Mutating an antibody Fv against a staphylococcal holin

Target, holin from Staphylococcus chromogenes (possibly one domain of it): MAKKDNSTLSAVSFVLSSATVAIDSYNESQFNNKNKQLNYLSLGIGVSDMLLDFYLTFGAKSGIAKAWSLLSLGRQLKASLERYKTIKAS

Starting Fv: VH: EVQLQQSGAELVKAGASVKLSCPASGLTLKDHFVHWVKQRPEQGLEWIGRIHPDIDVKKFDPKFQGKATITADTSSNTAYLQLSSLTSEDTAVYYCARQDEPDLVYWGQGTTLTVSS VL: DIQMTQSSSSFSVSLGDRVTITCKATEDIYEWLAWYQQKPGSAPRLLISGASTLQTGVPSRFSGSGSGKDYTLSITSLQTEDVATYYCQQTLDSRLTFGGGTKLEIK

Modelled complex:
């Protein structure tokens, strides 16, 4: 991937990260983190950012670091599923 | 012997910008993420962001939006942190660190930045 | 976002004590946790990777444990050189976060 495309996609990731922080801050201040739709939205944006970061970085890692990245991705996806279940049950 | 030998202390006026450097010797930055960490006086560690020098992929904590710019020059084996629109809140020690997955293994000695009015 | 909490900001300790420092994550981090030691005027030093793996050159009196959201760093016989501030850090998410630190002080 060209470095110009990486710069653009890094900026997209930054926007996604900033959006999750803003949504979570609003949910905390206005609803004590209990607004279900905001929790789902934050989760969805967070998973998108996580996948984008994996896409941008995986190819540049060594073989051992690639293995760590796959394990990390799997655990992050599991954590996201647990968070989804928590929101659903609230 | 510090393998990440950060630039010396800086005293800078509020409103100005500063660019801190993190040259590496005895280890290569090109193929590793390089992170920047802020530590205010008597405070804890605060992650600013990171860069992969070879592919120029960056990620920042949203708290530092518009404040911090991270760059790297693979030919000089050096990472940089630029801070803009300095205020007293930016007075801190700034560390660079090279990541050896998953951890921050190699740390620079830190650069003390003091922002004066 | 994964936040890390170290509930004790400081401990007053005596040489030879067994010291336990705790760290709690807001989400399960599956043992993707590092411990760092920082002495005054110095950069942090990595002590433990993956919640429990001691780094080369770290004395065996240091150990780490935990799972899920709850992790501990233990020092079984405190030495003078162990007086420092200790930070946990989750390594699961690419947006790294540190605990607030726990400072050990001699009584």
């Amino acid at each position: 991937m060209a470095k110009k495309d990486n710069s653009t996609l890094s900026a997209v990731s930054f926007v996604l990260s900033s959006a999750t922080v803003a949504i979570d801050s609003y949910n905390e201040s206005q609803f004590n983190n209990k607004n279900k739709q905001l929790n789902y939205l934050s989760l969805g944006i967070g998973v998108s950012d996580m996948l984008l970061d994996f896409y941008l970085t995986f190819g540049a890692k060594s073989g051992i670091a690639k293995a760590w990245s796959l394990l990390s991705l799997g655990r992050q996806l599991k954590a996201s599923l647990e968070r989804y279940k928590t929101i659903k049950a609230s | 012997e510090v393998q990440l030998q950060q630039s010396g202390a800086e005293l800078v006026k509020a409103g100005a910008s500063v660019k801190l450097s993190c040259p590496a010797s005895g280890l290569t930055l090109k193929d590793h993420f390089v992170h920047w960490v802020k530590q205010r006086p008597e405070q804890g560690l605060e992650w600013i962001g990171r860069i992969h020098p070879d592919i120029d992929v960056k990620k920042f904590d949203p708290k530092f939006q518009g404040k911090a710019t991270i760059t790297a020059d693979t030919s000089s084996n050096t990472a940089y942190l630029q801070l803009s629109s300095l205020t007293s809140e930016d007075t801190a020690v700034y560390y660079c660190a090279r990541q050896d997955e998953p951890d921050l293994v190699y740390w620079g000695q830190g650069t003390t930045l003091t922002v004066s009015s | 976002d994964i936040q890390m909490t170290q509930s004790s900001s400081s401990f007053s300790v005596s040489l030879g004590d067994r010291v336990t420092i705790t760290c709690k994550a807001t989400e399960d981090i599956y043992e993707w946790l590092a411990w760092y030691q920082q002495k005054p005027g110095s950069a942090p030093r990595l002590l433990i990777s993956g919640a429990s793996t001691l780094q080369t050159g770290v004395p065996s009196r240091f150990s780490g444990s935990g799972s899920g959201k709850d992790y501990t760093l233990s020092i079984t016989s405190l030495q003078t050189e162990d007086v420092a501030t200790y930070y946990c850090q989750q390594t699961l998410d690419s947006r790294l976060t540190f605990g607030g630190g726990t400072k050990l002080e001699i009584k």

The modelled site was largely helical. The heavy-chain CDR-H2 loop lay along target Asn6, Ser10, Asp49, Asp53 and Ala60, while the light chain met target Trp68, Ser72 and a basic patch of Arg75, Lys78 and Arg83. Residues are numbered sequentially along each chain, not by an antibody scheme.

All structures and binding outcomes here were computed, not measured. Each variant was built on the best design so far, called the parent.

Variant 1. With the parent as baseline, heavy-chain I55M and D56Y with light-chain R95Y lowered predicted affinity. Heavy-chain Met55 kept the isoleucine's contacts, but Tyr56 lost the aspartate's packing on target Lys3. Light-chain Tyr95 gained hydrogen bonds to target Ser17 and Asp49, which apparently did not compensate.

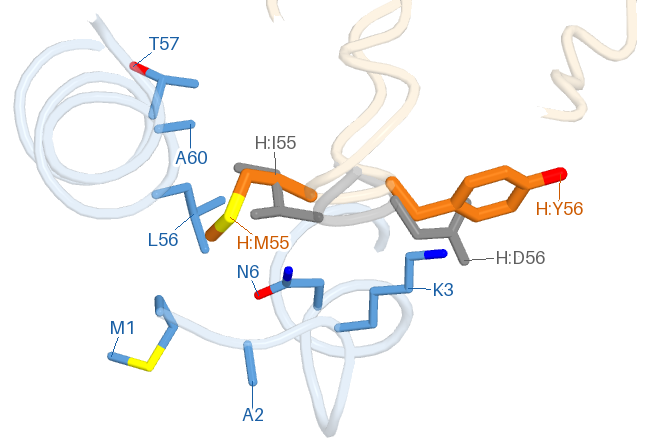
Heavy-chain I55M and D56Y near target Lys3, Asn6 and Ala60, with old side chains gray, new ones orange and target residues blue. In every panel, a dashed line is a polar contact in that particular model; a bond that most other predictions lack is treated as absent in the text.

Variant 2. Predicted affinity following heavy-chain I55Q and light-chain Y30Q decreased relative to the parent. Heavy-chain Gln55 preserved the contacts with target Asn6 and Ala60. In CDR-L1, light-chain Gln30 hydrogen-bonded to the backbone of target Arg75 but left Lys78, perhaps because an amide covers less of these long side chains than a ring does.

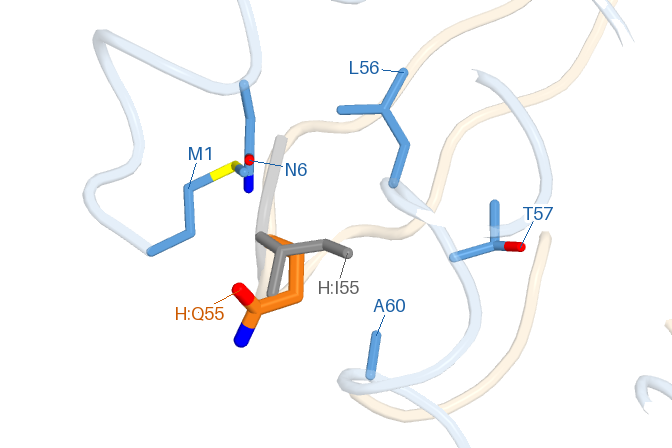
Heavy-chain I55Q near target Asn6, Leu56 and Ala60.

Variant 3. Light-chain L92H and R95D, both in CDR-L3, made for a worse predicted binder. His92 kept the leucine's backbone hydrogen bond to target Ser72 but stopped packing on Ser72 and Gln76. Light-chain Asp95 made no lasting contact, and the heavy chain lost its hold on target Ser13, Phe14 and Ser18.

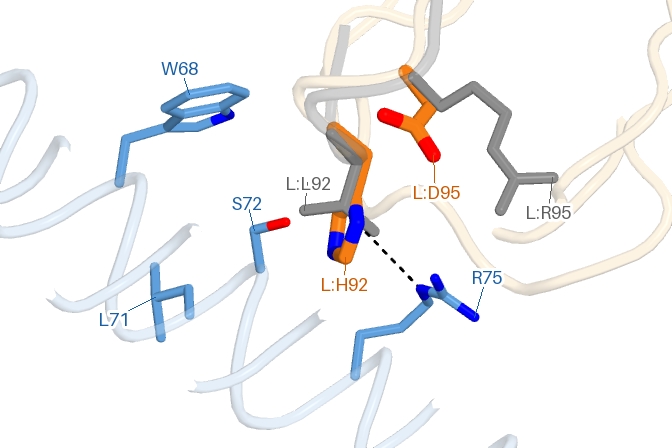
Light-chain L92H and R95D with target Ser72 and Arg75, the old binder overlaid on the new pose.

Variant 4. Heavy-chain K58T with light-chain Y30E and S94R kept predicted affinity near baseline, and the parent stayed. Heavy-chain Thr58 retained the hydrogen bond to target Ser10, which needs only backbone. Light-chain Glu30 traded packing on target Arg75 for a backbone hydrogen bond and formed a salt bridge with Lys78. Light-chain Arg94 hydrogen-bonded to target Gln76 instead of Asp53. Gains and losses may have cancelled.

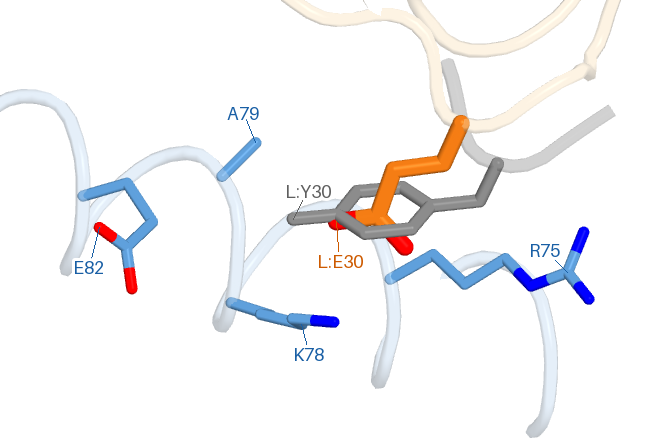
Light-chain Y30E near target Arg75 and Lys78.

Variant 5. Following heavy-chain D56N and light-chain Y30R, predicted affinity decreased sharply. Light-chain Arg30 put a positive charge beside target Lys78, where the tyrosine had been neutral, so repulsion was a likely contributor. Heavy-chain Asn56 also left target Lys3, and the backbone hydrogen bond from heavy-chain Lys58 to target Ser10 disappeared.

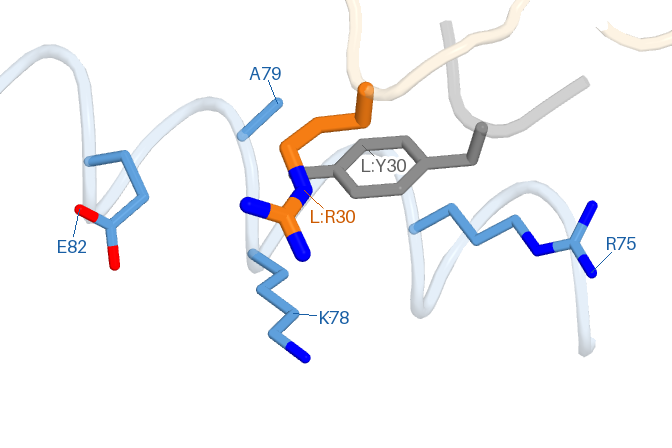
Light-chain Y30R near target Arg75, Lys78 and Glu82.

Variant 6. Heavy-chain R50K with light-chain S94I and R95N made for a worse binder in the model. Although still positive, the shorter heavy-chain Lys50 did not reproduce the arginine's salt bridge with target Asp53. Light-chain Ile94 replaced a hydrogen bond to that aspartate with nonpolar packing on target Asp49 and Asp53, probably a poor match for carboxylates. Light-chain Asn95 only grazed the target.

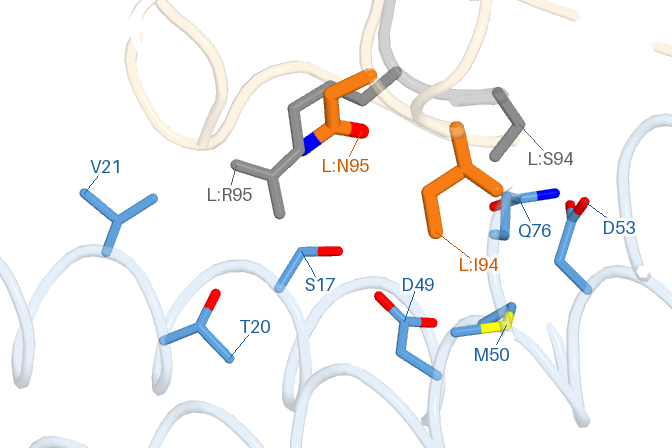
Light-chain S94I and R95N near target Ser17, Asp49 and Asp53.

Variant 7. Against the parent, heavy-chain R50H and light-chain S94Y lowered predicted affinity. Both positions lost their bonds to target Asp53, although heavy-chain Lys59 picked up a salt bridge there. The light chain also lost its salt bridge to target Arg83 and packing on Lys78 and Gln76, so the cost may have spread beyond the mutated sites.

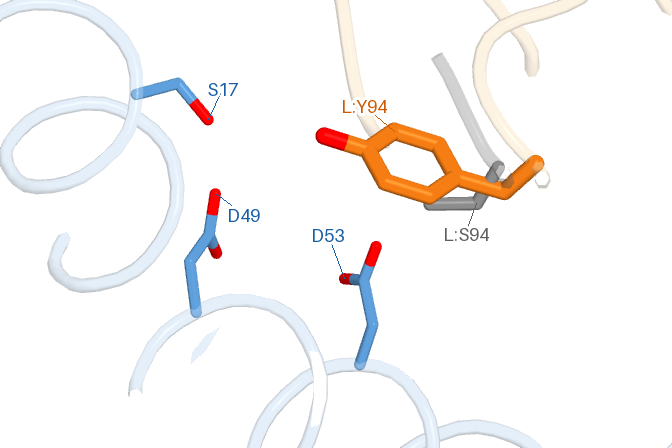
Light-chain S94Y near target Ser17, Asp49 and Asp53.

Variant 8. Predicted affinity following heavy-chain D54Y and light-chain D93A was roughly maintained, and the parent was kept. The two aspartates had only brushed target Lys3 and Gln76, respectively, and neither replacement added a contact. There was probably little to lose in this pose.

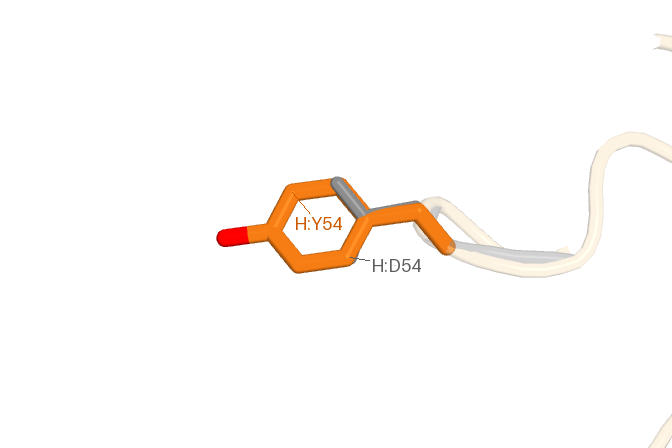
Heavy-chain D54Y, with no target residue close enough to be drawn.

Variant 9. Heavy-chain R50Q and D56S with light-chain Y30K made for a far worse predicted binder. The complex could not be modelled reliably, so its contacts offered no explanation. Plausibly, it was costly to remove the charge paired with target Asp53 while adding a lysine near target Arg75 and Lys78.

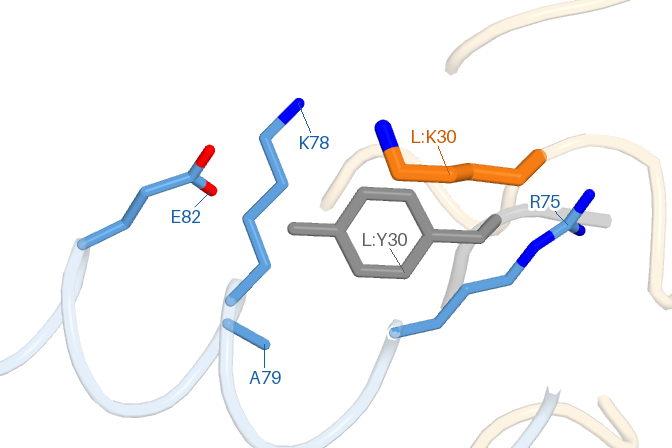
Light-chain Y30K with target Arg75, Lys78 and Glu82.

Variant 10. Heavy-chain D54E and V57L with light-chain S94N raised predicted affinity, and this variant became the parent. The longer heavy-chain Leu57 packed on target Ser10 and Asp53, where valine had met Asn6 and Leu56. Heavy-chain Ile55 moved its backbone hydrogen bond from target Asn6 to Ser10 and packed on Leu56, while heavy-chain Lys59 took over the Asp53 salt bridge from heavy-chain Arg50. Heavy-chain Glu54 and light-chain Asn94 made little or no contact. A better-seated CDR-H2 may explain the gain, though no mutation was tested alone.

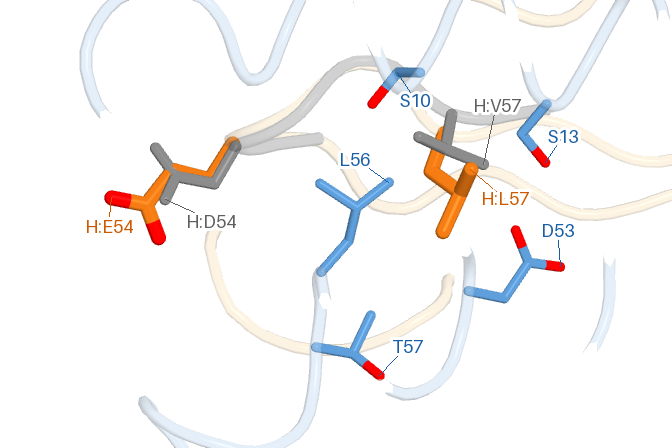
Heavy-chain V57L and D54E with target Ser10, Asp53 and Leu56, the old binder overlaid on the new pose.

Variant 11. Following heavy-chain D103N and light-chain D93E, predicted affinity increased, and both were carried forward. Light-chain Asp93 had by now formed a salt bridge with target Arg83, and Glu93 kept it. Heavy-chain position 103, in CDR-H3, stayed off the target. The contacts did not explain the gain, although glutamate's extra reach may have eased the pairing.

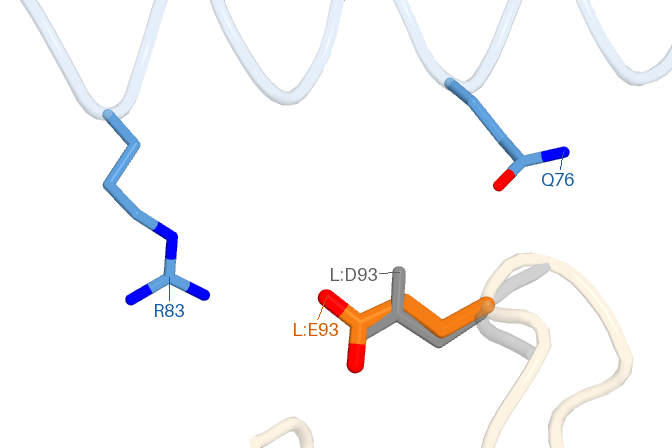
Light-chain D93E near target Gln76 and Arg83.

Variant 12. Heavy-chain H52L and light-chain W32Q made for a much worse predicted binder. Heavy-chain Leu52 lost the histidine's packing on target Thr57. Light-chain Gln32 touched only target Arg75, whereas the tryptophan had also covered Trp68, Leu71 and Ser72. The pose shifted and CDR-H2 lost its contacts with target Ser10 and Leu56, a change that could have come from either mutation.

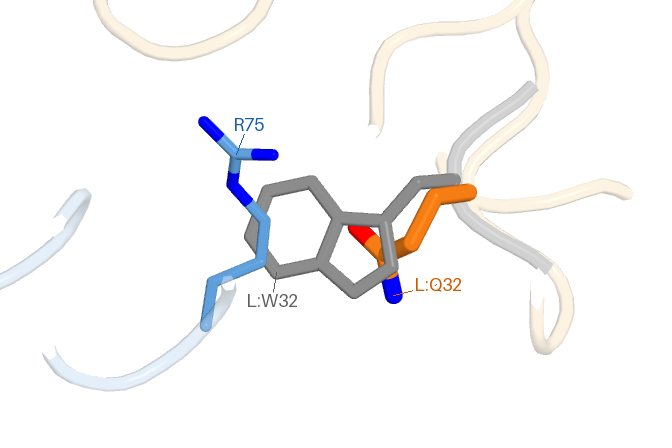
Light-chain W32Q near target Arg75, the old binder overlaid on the new pose.

Variant 13. With the parent as baseline, heavy-chain R50Y and K58I lowered predicted affinity. Before and after, these positions only skimmed target Asp53 and Phe14, respectively. The effect was probably indirect: despite some new packing elsewhere, heavy-chain Leu57 left target Ser10, and heavy-chain Glu101 lost its salt bridge with target Lys61.

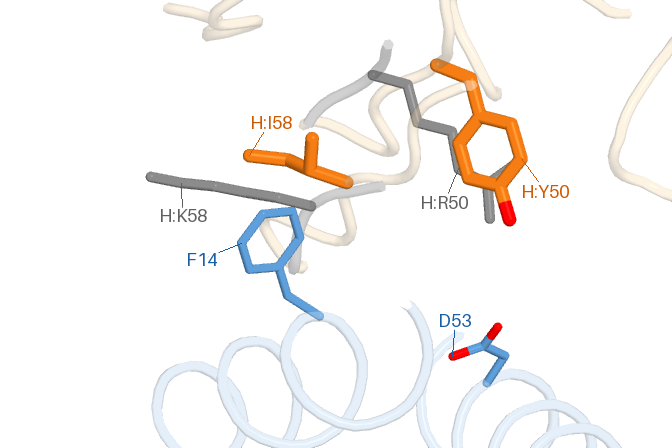
Heavy-chain R50Y and K58I near target Phe14 and Asp53.

Variant 14. Predicted affinity following heavy-chain I55V and light-chain Y30W decreased. One carbon smaller, heavy-chain Val55 kept the backbone hydrogen bond to target Ser10 but no longer reached Leu56. Light-chain Trp30 packed on target Lys78 and Ala79 but lost Arg75. Both swaps were conservative, suggesting that exact shape mattered at one or both sites.

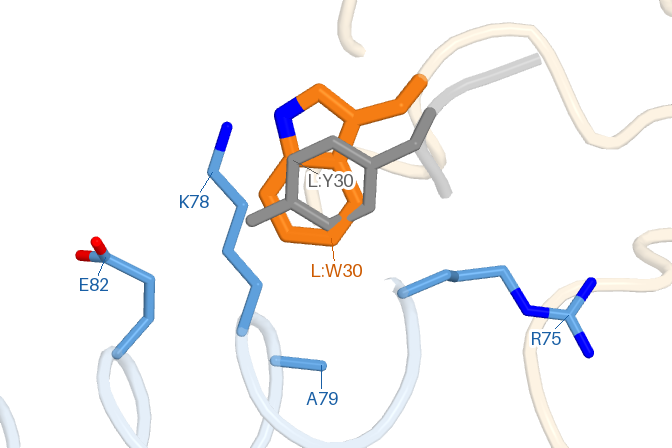
Light-chain Y30W near target Arg75, Lys78 and Ala79.

Variant 15. Heavy-chain I55L and light-chain E27S made for a far worse binder in the model. Light-chain Ser27, short and neutral, lost the salt bridge with target Arg83. The pose moved, and heavy-chain Leu55 exchanged target Ser10 and Leu56 for Asn6, Thr57 and Ala60. Heavy-chain Leu57 and Lys59 both let go of target Asp53, seemingly undoing the arrangement gained in variant 10.

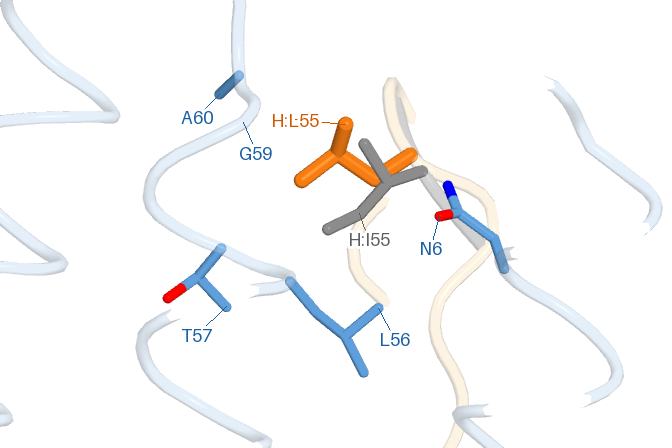
Heavy-chain I55L near target Asn6, Leu56, Thr57 and Ala60, the old binder overlaid on the new pose.

Variant 16. Against the parent, heavy-chain F33L and light-chain Y30L sharply lowered predicted affinity. In CDR-H1, heavy-chain Leu33 lost the phenylalanine's packing on target Thr57. Light-chain Leu30 held target Arg75 but gave up Lys78 and Ala79, and both light-chain salt bridges to target Arg83 vanished. Leucine was perhaps too small to stand in for these rings.

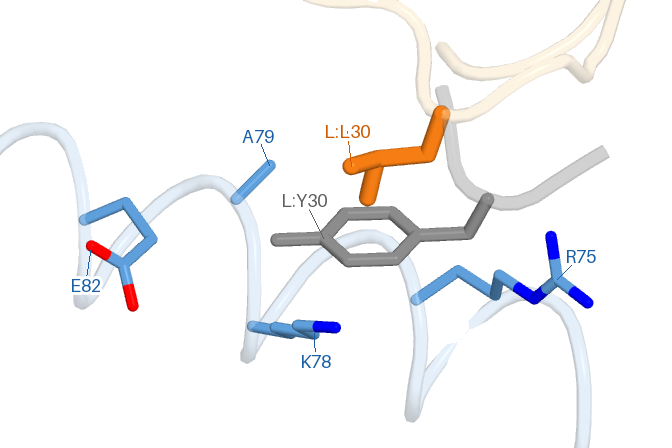
Light-chain Y30L near target Arg75, Lys78 and Ala79.

Variant 17. Following heavy-chain H32Y and light-chain W32Q, predicted affinity increased, and both were kept. Heavy-chain Tyr32, like the histidine, made no stable contact. Light-chain Gln32 gave up most of the tryptophan's packing but hydrogen-bonded to target Ser72 and Arg75. New hydrogen bonds also linked light-chain Tyr30 to target Arg75, and light-chain Leu92 and Asn94 to target Gln76. The smaller amide may have let these loops settle against a polar surface. Since W32Q also appeared in variant 12, its partner mutation evidently mattered: H52L may have hurt there, H32Y may have helped here, or both.

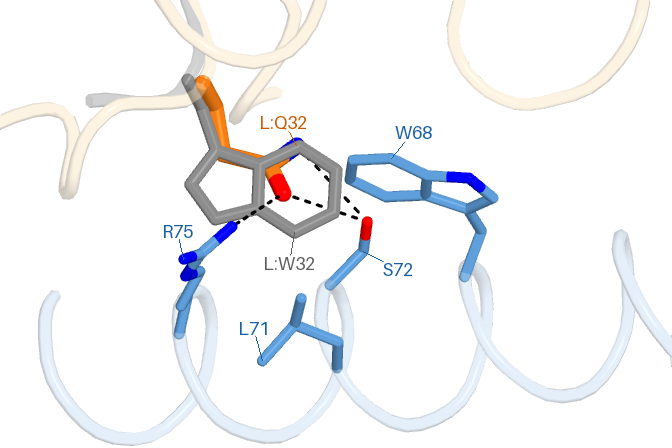
Light-chain W32Q near target Trp68, Ser72 and Arg75.

Variant 17 was the best design overall, with a confidently modelled interface and far better predicted binding than the start. It carried heavy-chain H32Y, D54E, V57L and D103N, and light-chain W32Q, S94N and D93E.

Final Fv: VH: EVQLQQSGAELVKAGASVKLSCPASGLTLKDYFVHWVKQRPEQGLEWIGRIHPEIDLKKFDPKFQGKATITADTSSNTAYLQLSSLTSEDTAVYYCARQDEPNLVYWGQGTTLTVSS VL: DIQMTQSSSSFSVSLGDRVTITCKATEDIYEQLAWYQQKPGSAPRLLISGASTLQTGVPSRFSGSGSGKDYTLSITSLQTEDVATYYCQQTLENRLTFGGGTKLEIK

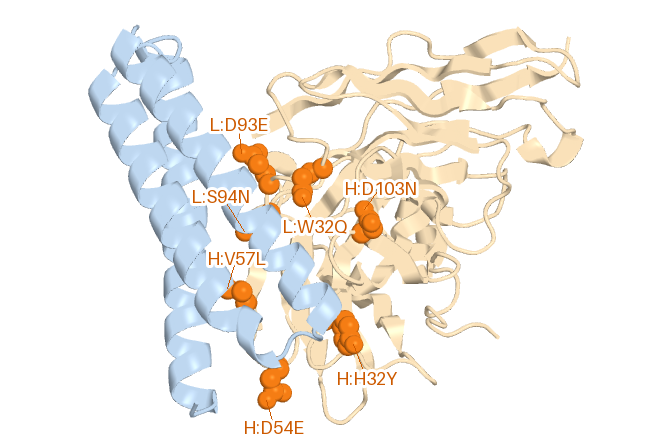
The final complex, with the target pale blue, the binder pale orange and side chains that differ from the start as orange spheres.

Mutations always came in groups, so preferences at single positions remain inferences. On the heavy chain, the predictions favored aliphatic Ile55 and Leu57 against target Ser10, Leu56 and Asp53, and the rings of Phe33 and His52 against target Thr57. They also favored complementary charges: heavy-chain Lys59 for target Asp49 and Asp53, and heavy-chain Glu101 for target Lys61.

On the light chain, they favored acidic Glu27 and Glu93 facing target Arg83, and Tyr30 lying across target Arg75, Lys78 and Ala79. Light-chain Leu92 supplied packing on target Arg75 and Gln76, while the amides of light-chain Gln32 and Asn94 suited target Ser72, Arg75 and Gln76.

The predictions argued most strongly against a positive charge at light-chain position 30, beside the target's basic patch. Every variant that replaced heavy-chain Arg50, Ile55 or Asp56, or light-chain Arg95, also had lower predicted affinity, so these were best left alone, even where their direct contacts were slight.